Side-chain substitutions in a minibinder against a nucleotidyltransferase domain

The target was the polymerase beta nucleotidyltransferase domain-containing protein of Sulfoacidibacillus ferrooxidans: MEKMDQEDQEDQEDQEDQEDQEDQEDQEDQEDQEDQRNRILEHVRQFVLTTLKEYPCKIYLFGSFARGEDQGSSDIDIAIEGPAAVPTQLLLEIQQQLEESTIPYRVDVVDVYHASETLQTEIYKEGIEWTV

The starting design was a helical minibinder of 92 residues: QLRRFLRRKRFRRSRRYKRFRRRFVRAFRRALRDLLEEVGGDVDLFYGALQDVYFEFKRRLRGLGLSRVQQRVMRRMMRRIRLRSVRRLLNQ

Structure prediction before any mutation:
Amino acid sequence: MEKMDQEDQEDQEDQEDQEDQEDQEDQEDQEDQEDQRNRILEHVRQFVLTTLKEYPCKIYLFGSFARGEDQGSSDIDIAIEGPAAVPTQLLLEIQQQLEESTIPYRVDVVDVYHASETLQTEIYKEGIEWTV
Amino acid sequence: QLRRFLRRKRFRRSRRYKRFRRRFVRAFRRALRDLLEEVGGDVDLFYGALQDVYFEFKRRLRGLGLSRVQQRVMRRMMRRIRLRSVRRLLNQ
Repeated sequence: MEKMDQEDQEDQEDQEDQEDQEDQEDQEDQEDQEDQRNRILEHVRQFVLTTLKEYPCKIYLFGSFARGEDQGSSDIDIAIEGPAAVPTQLLLEIQQQLEESTIPYRVDVVDVYHASETLQTEIYKEGIEWTV
Repeated sequence: QLRRFLRRKRFRRSRRYKRFRRRFVRAFRRALRDLLEEVGGDVDLFYGALQDVYFEFKRRLRGLGLSRVQQRVMRRMMRRIRLRSVRRLLNQ
């Protein structure tokens, strides 16, 4: 018997979820796209700063939005750099709240402390600090 | 005749995309499983390092000539796998 292992079960689940959640919406309004982009980024910035207000850290926007290469389907990539590793439960809370919000982009949050040198280099090279 | 040609062309591209998507997502899932074994159940190490794996796969995805919708679907699938992996570790 070809084993139906956990990997195969997860593949079936992913396929079913994909079909149910296929995105129909594209950007139809070209007017004020830059203003809308900036409002969305500011909304994310305020949310993250508020959530982390009692945690001493630096926050960076990085990835395609920081490089000016973002598109309507791009993720917003945020990095948090604290004096130590950010508690995992706090990272999960931030990411879950952002995914459940009305923000039309997906937001990924990274802890710089645990990031590889390659990812850290990307963050430091192109990141735009939001805590300034 | 044209309709038949267009239907066959669309079907073949969709099948190729779904096959590629399945293989790509399986590679990601295997990478996370290997990472979980490597870190021995340390949730903080796993969560931190899985972001490196996730971002590496996102970078690979950009270079493949996929449409915006295709890339968005695949990123969503990877995010769900990431979430499930963390939840399994937290629930051991």

The site on the target comprised an acidic cluster (Asp75, Asp77 and Asp108) beside Arg106, a nonpolar patch (Phe62, Val110 and Leu119), a helix bearing Thr88, Leu91, Leu92 and Gln95, and a loop with Ala115 and Ser116. The binder's third and fourth helices faced these surfaces, and the binder also met the target's acidic N-terminal repeat.

Every structure, gain, loss and neutral effect described here was a computational estimate, not a measurement. Each mutant of the binder was made from, and compared with, the best design so far, called the baseline.

The first mutant, Ile81Ala with Arg88Tyr, left predicted affinity about the same and was not kept. In the binder's fourth helix, Ile81 had only grazed target Asp14, while Arg88 had formed a salt bridge with target Glu10. Neither replacement made a steady contact, but binder Arg84 took over the bridge, perhaps offsetting the loss.

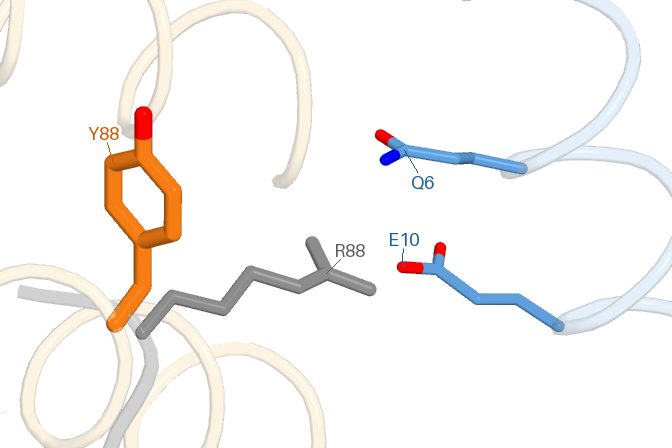
Arg88Tyr is shown near target Gln6 and Glu10, with the old side chain gray, the new one orange and target residues blue. These views use one predicted model apiece and draw its polar contacts as dashes; a bond that most other predictions lack is treated as absent in the text.

Arg59Met with Arg88Tyr came out behind in the prediction, and the binder could not be placed reliably. Arg59, in the third helix, had lightly touched target Thr118 and Glu122. Since Arg88Tyr had been tolerated before, suspicion fell on Arg59Met, though it was not tested alone.

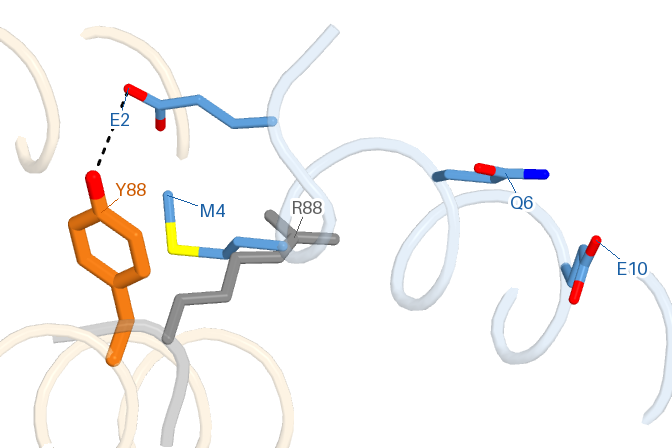
Arg88Tyr is shown with target Glu2, Met4, Gln6 and Glu10.

Lys58Arg with Arg79Gln was predicted to strengthen binding and became the baseline. Arg58 kept the lysine's salt bridges to the target's acidic cluster. Arg79 had paired with target Asp75 but lay against the like charge of target Arg106; neutral Gln79 still packed there and hydrogen-bonded to target Asp108. Relief of repulsion may have helped, as may a shift that brought binder Gln51 onto target Val110 and Asp111.

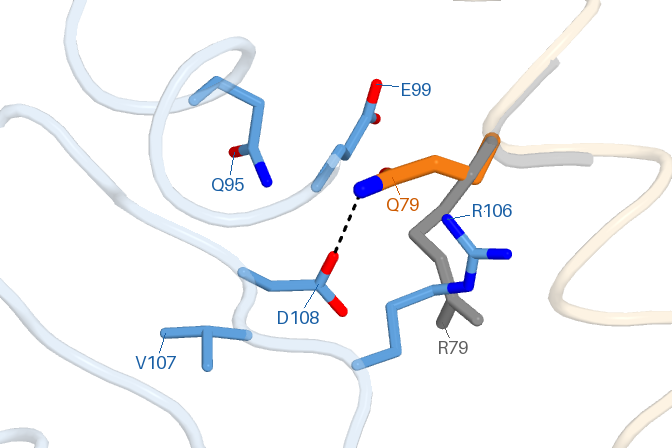
Arg79Gln is shown among target Arg106, Val107 and Asp108, with the old binder overlaid on the new pose.

Arg76Glu with Gln79Lys made no clear difference by the score and was dropped. Glu76 turned repulsion from target Arg106 into a salt bridge but approached the negative target Asp75. Lys79 traded the glutamine's contacts for bridges to target Asp75 and Asp108, while binder Leu83 lost its packing against target Gln95. Gains and costs apparently cancelled.

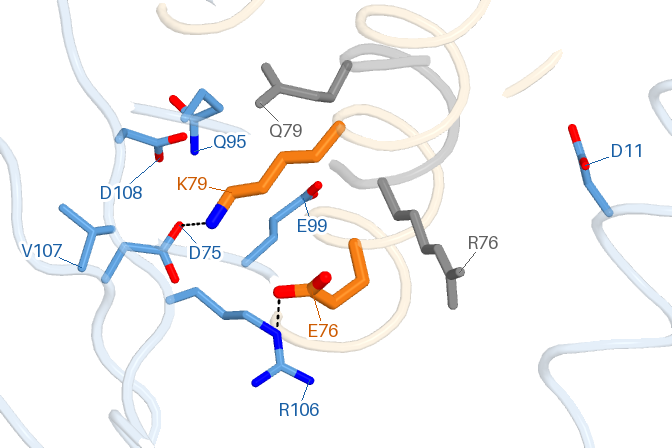
Arg76Glu and Gln79Lys are shown with target Asp75, Arg106 and Asp108.

The mutant combining Arg13Pro, Arg76Tyr and Leu90Ala came out ahead in the prediction and was carried forward. Tyr76 only brushed target Arg106, but it removed a positive charge from beside that residue, a plausible benefit. Pro13, in a loop, gained a faint contact with target Gln18, and Ala90 gave up faint contacts with the target helix. The contributions could not be separated.

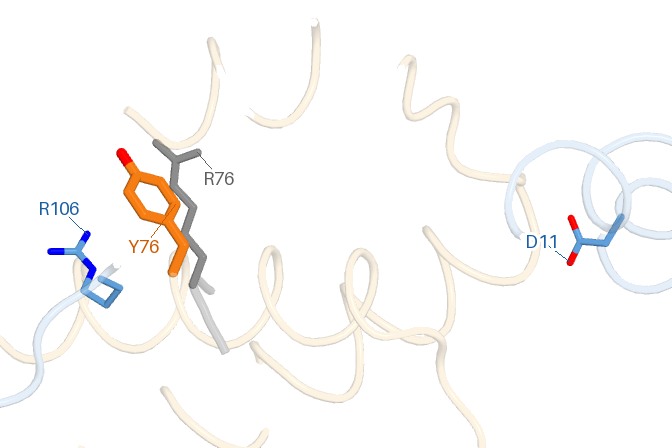
Arg76Tyr is shown with target Asp11 and Arg106.

With Leu2Ile and Tyr47Trp, predicted affinity increased greatly, and both entered the baseline. Binder position 2 had no steady contact before or after. In the third helix, Tyr47 had rested on target Thr88 and Leu91, whereas Trp47 covered target Leu91 and Leu92. The larger ring probably suited these nonpolar side chains better. The binder also shifted, letting its Val43 and Asp44 form new hydrogen bonds with target Thr88.

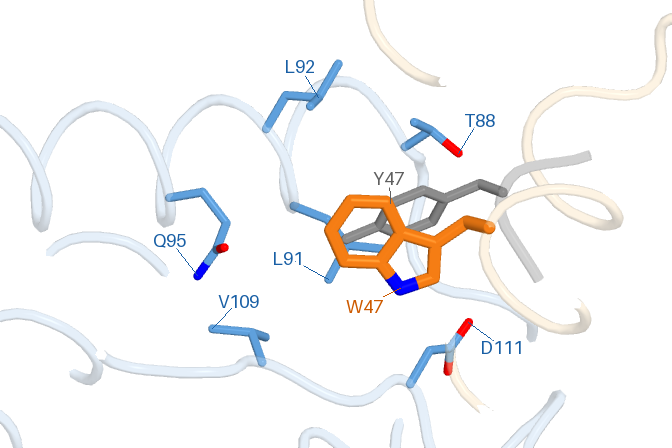
Tyr47Trp is shown against target Thr88, Leu91, Leu92 and Gln95.

Arg19His with Leu83Thr was predicted to destabilize the complex severely. Binder position 19 made no steady contact in either form. Leu83 had packed against target Gln95, which the shorter, polar threonine scarcely reached, and the newly gained bonds to target Thr88 disappeared. The leucine may have helped seat the binder against the target helix.

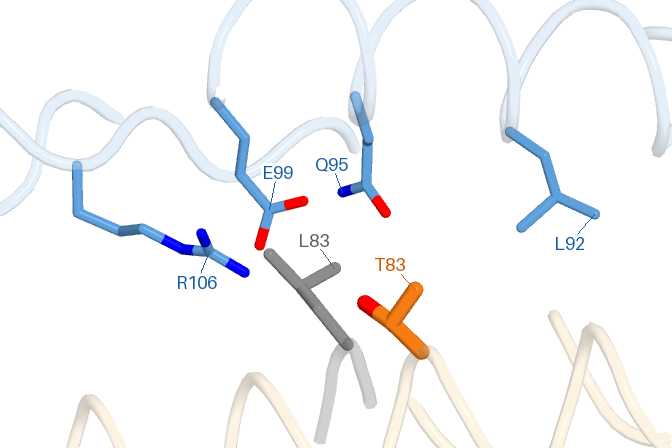
Leu83Thr is shown with target Leu92, Gln95 and Glu99.

Leu45Thr with Gln79Arg was far inferior by the score and gave no trustworthy model of the complex. Leu45 had only skimmed target His114, while Gln79 had hydrogen-bonded to target Asp108. Arginine may have renewed the repulsion from target Arg106, without the binder Glu76 that had accompanied Lys79, but Leu45Thr could also have been responsible.

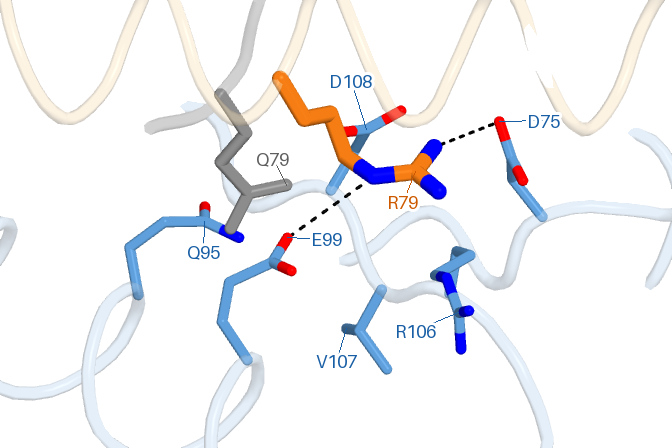
Gln79Arg is shown with target Asp75, Arg106 and Asp108.

Asp52Asn with Arg72Leu was predicted to stabilize the complex and became the baseline. Asn52 preserved the aspartate's contacts with target Ala115 and Ser116 and added a hydrogen bond to the backbone of target His114. An amide can donate to a backbone carbonyl, as a carboxylate cannot, which may explain the gain. Arg72 had leaned on target Ser73, which Leu72 touched only lightly, and binder Gln1 gained a bond to the backbone of target Ile103.

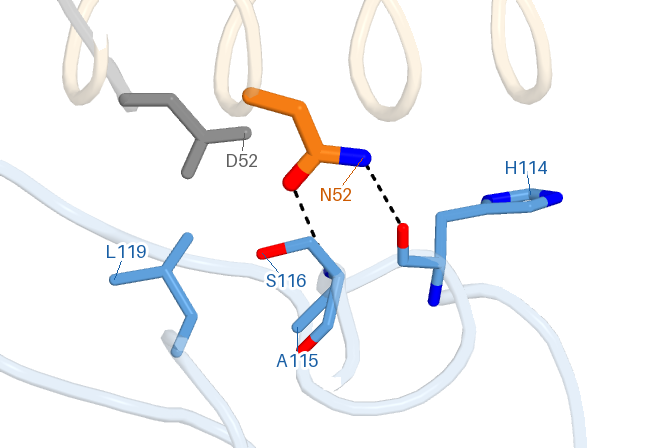
Asp52Asn is shown beside target His114, Ala115, Ser116 and Leu119.

With Lys9Tyr and Arg12Tyr, predicted affinity decreased. Neither position, in the binder's first helix and the following loop, had a steady partner before or after, so direct contacts did not explain the result. The altered pose lost hydrogen bonds to target Ile103 and His114.

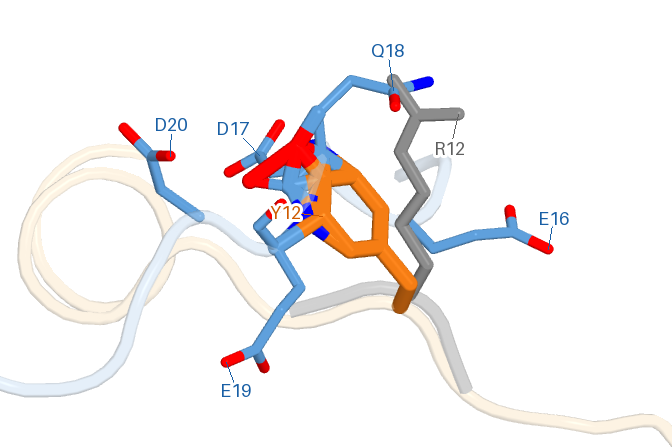
Arg12Tyr is shown near target Glu16 through Asp20, with the old binder overlaid on the new pose.

Gln1Ser with Leu45Ala came out level in the prediction, and the baseline stood. Ser1 lost the glutamine's bonds to the backbone of target Ser101 and Ile103, suggesting that they mattered little. Ala45, like the leucine, just reached target His114.

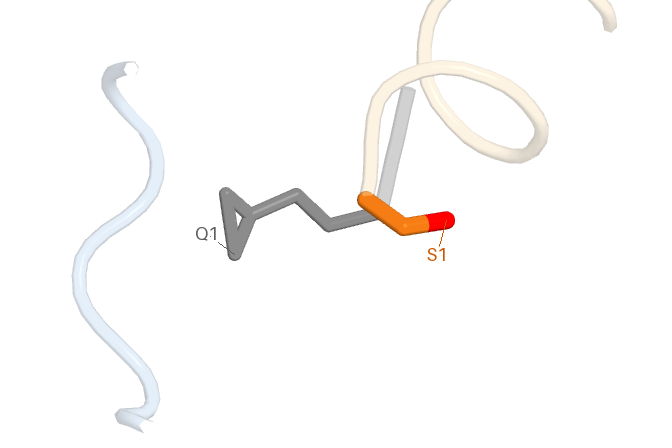
Gln1Ser is shown with the old binder overlaid on the new pose and no target residue near enough to draw.

Gln1Ser with Arg68Gly was neutral by the score and was not retained. The bonds from binder position 1 were again lost, and Gly68 gave up the arginine's packing and hydrogen bond with target Gln71. New contacts, including binder Trp47 against target Thr88, may have compensated.

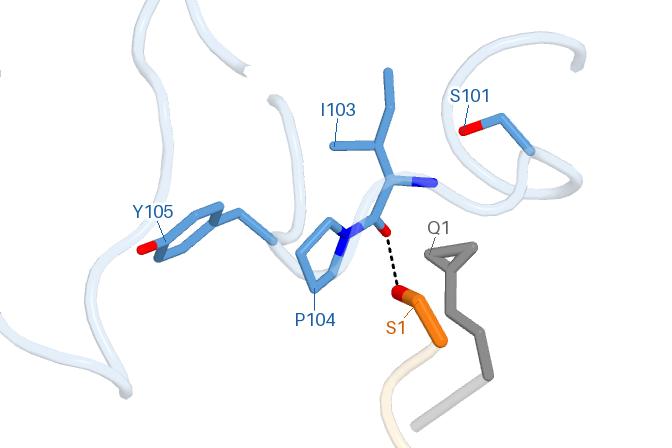
Gln1Ser is shown near target Ser101 and Ile103, with the old binder overlaid on the new pose.

Arg12His with Val43His was predicted to weaken binding greatly. Binder position 12 still lacked a steady contact. Val43 had held target Thr88 through both packing and a backbone hydrogen bond, but His43 barely met it. The bulkier, more polar ring probably fitted poorly, although losing Arg12 might also have counted.

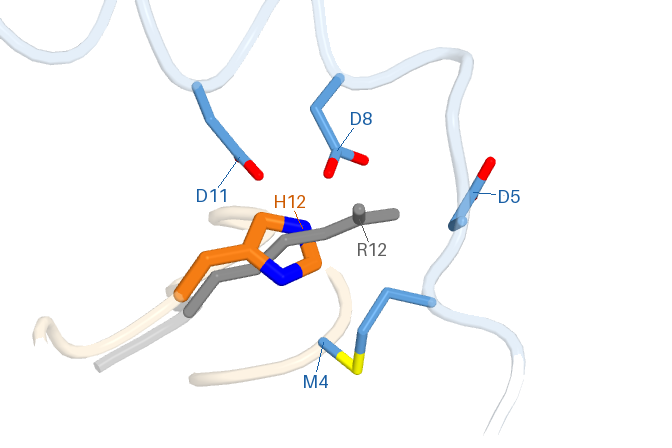
Arg12His is shown near target Asp5, Asp8 and Asp11, with the old binder overlaid on the new pose.

Phe11Tyr with Val43Leu was inferior by the score. Binder loop position 11 had no lasting contact either way. Leu43 still packed against target Thr88 but lacked the backbone hydrogen bond, again suggesting that compact valine fitted this spot better.

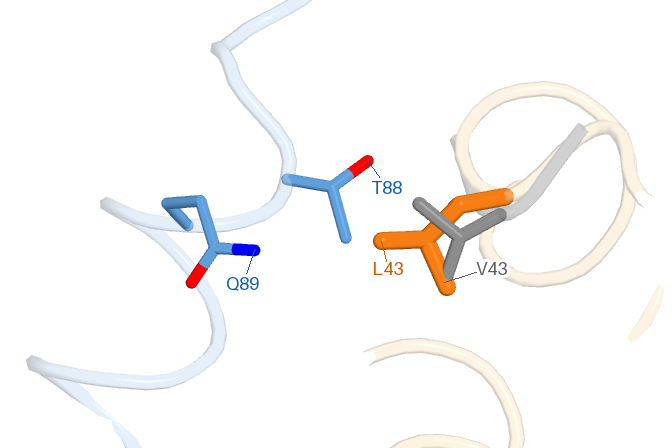
Val43Leu is shown with target Thr88 and Gln89, with the old binder overlaid on the new pose.

Pro13Asp with Asp44Glu left predicted affinity essentially unchanged and was set aside. Neither residue at binder position 13 held the target. The longer Glu44 abandoned the aspartate's hydrogen bonds to target Thr88, instead lying against target Ala85 and His114 and bonding to the latter, apparently an even exchange.

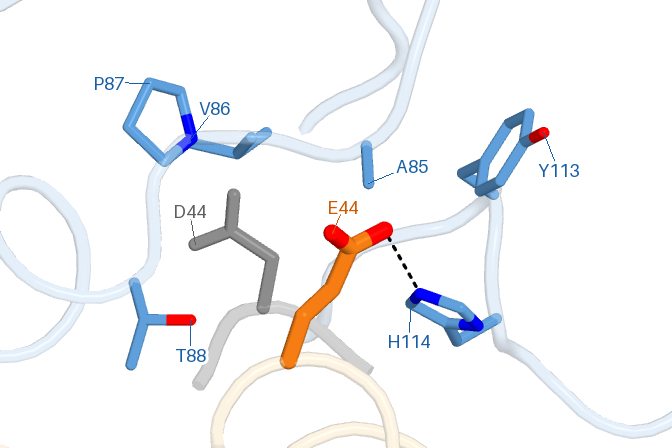
Asp44Glu is shown among target Ala85, Thr88 and His114.

Lys9Gln with Tyr54Asn had no appreciable effect on predicted binding, so the baseline remained. Binder position 9 stayed without a steady partner. Asn54 kept a hydrogen bond to target Asp108 without the tyrosine's packing, suggesting that the ring was dispensable.

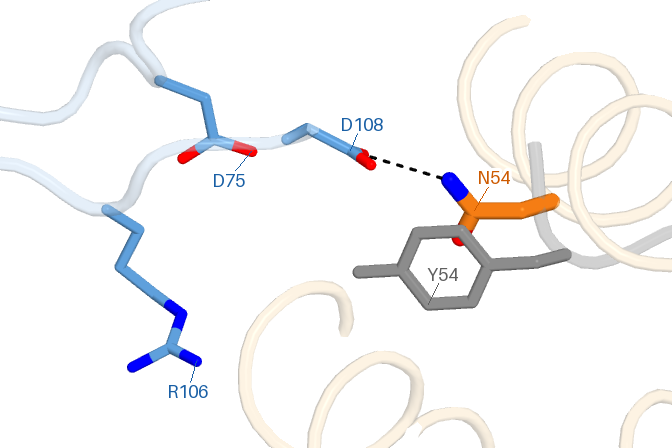
Tyr54Asn is shown with target Asp75, Arg106 and Asp108.

The best design carried Leu2Ile, Arg13Pro, Tyr47Trp, Asp52Asn, Lys58Arg, Arg72Leu, Arg76Tyr, Arg79Gln and Leu90Ala. It was far superior to the start by the score, and its interface was modelled with confidence.

Its sequence was: QIRRFLRRKRFRPSRRYKRFRRRFVRAFRRALRDLLEEVGGDVDLFWGALQNVYFEFRRRLRGLGLSRVQQLVMRYMMQRIRLRSVRRLANQ

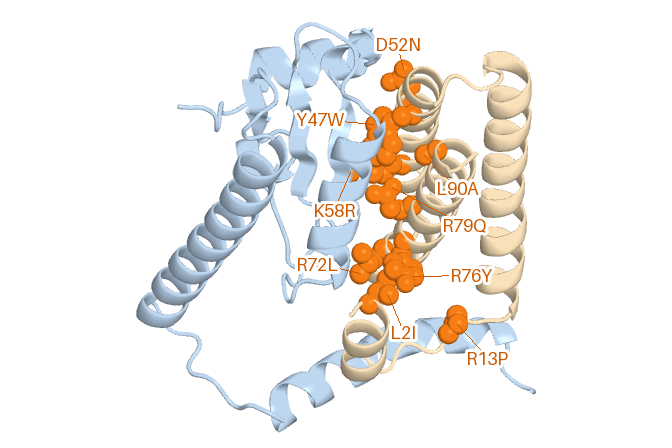
The final complex is shown with the target pale blue, the binder pale orange and the substituted side chains as orange spheres.

The predictions favored a binder that engaged the target mainly through its third and fourth helices. Positive charge suited positions facing the acidic cluster, as with binder Arg58 and Arg75, whereas uncharged Tyr76 and Gln79 were preferred to arginines beside target Arg106. Hydrophobic residues supplied the packing: binder Trp47 on target Leu91 and Leu92, binder Leu83 on target Gln95, and binder Phe55, never varied, on the nonpolar patch. Compact Val43 suited target Thr88, and amides at binder positions 51 and 52 bonded to the target backbone. Because substitutions came in groups, these preferences remained inferences. With that caution, the predictions argued against a larger residue at binder position 43, a small polar one at 83, a return to arginine at 79, and replacing Arg12 or Arg59 merely because they made little contact.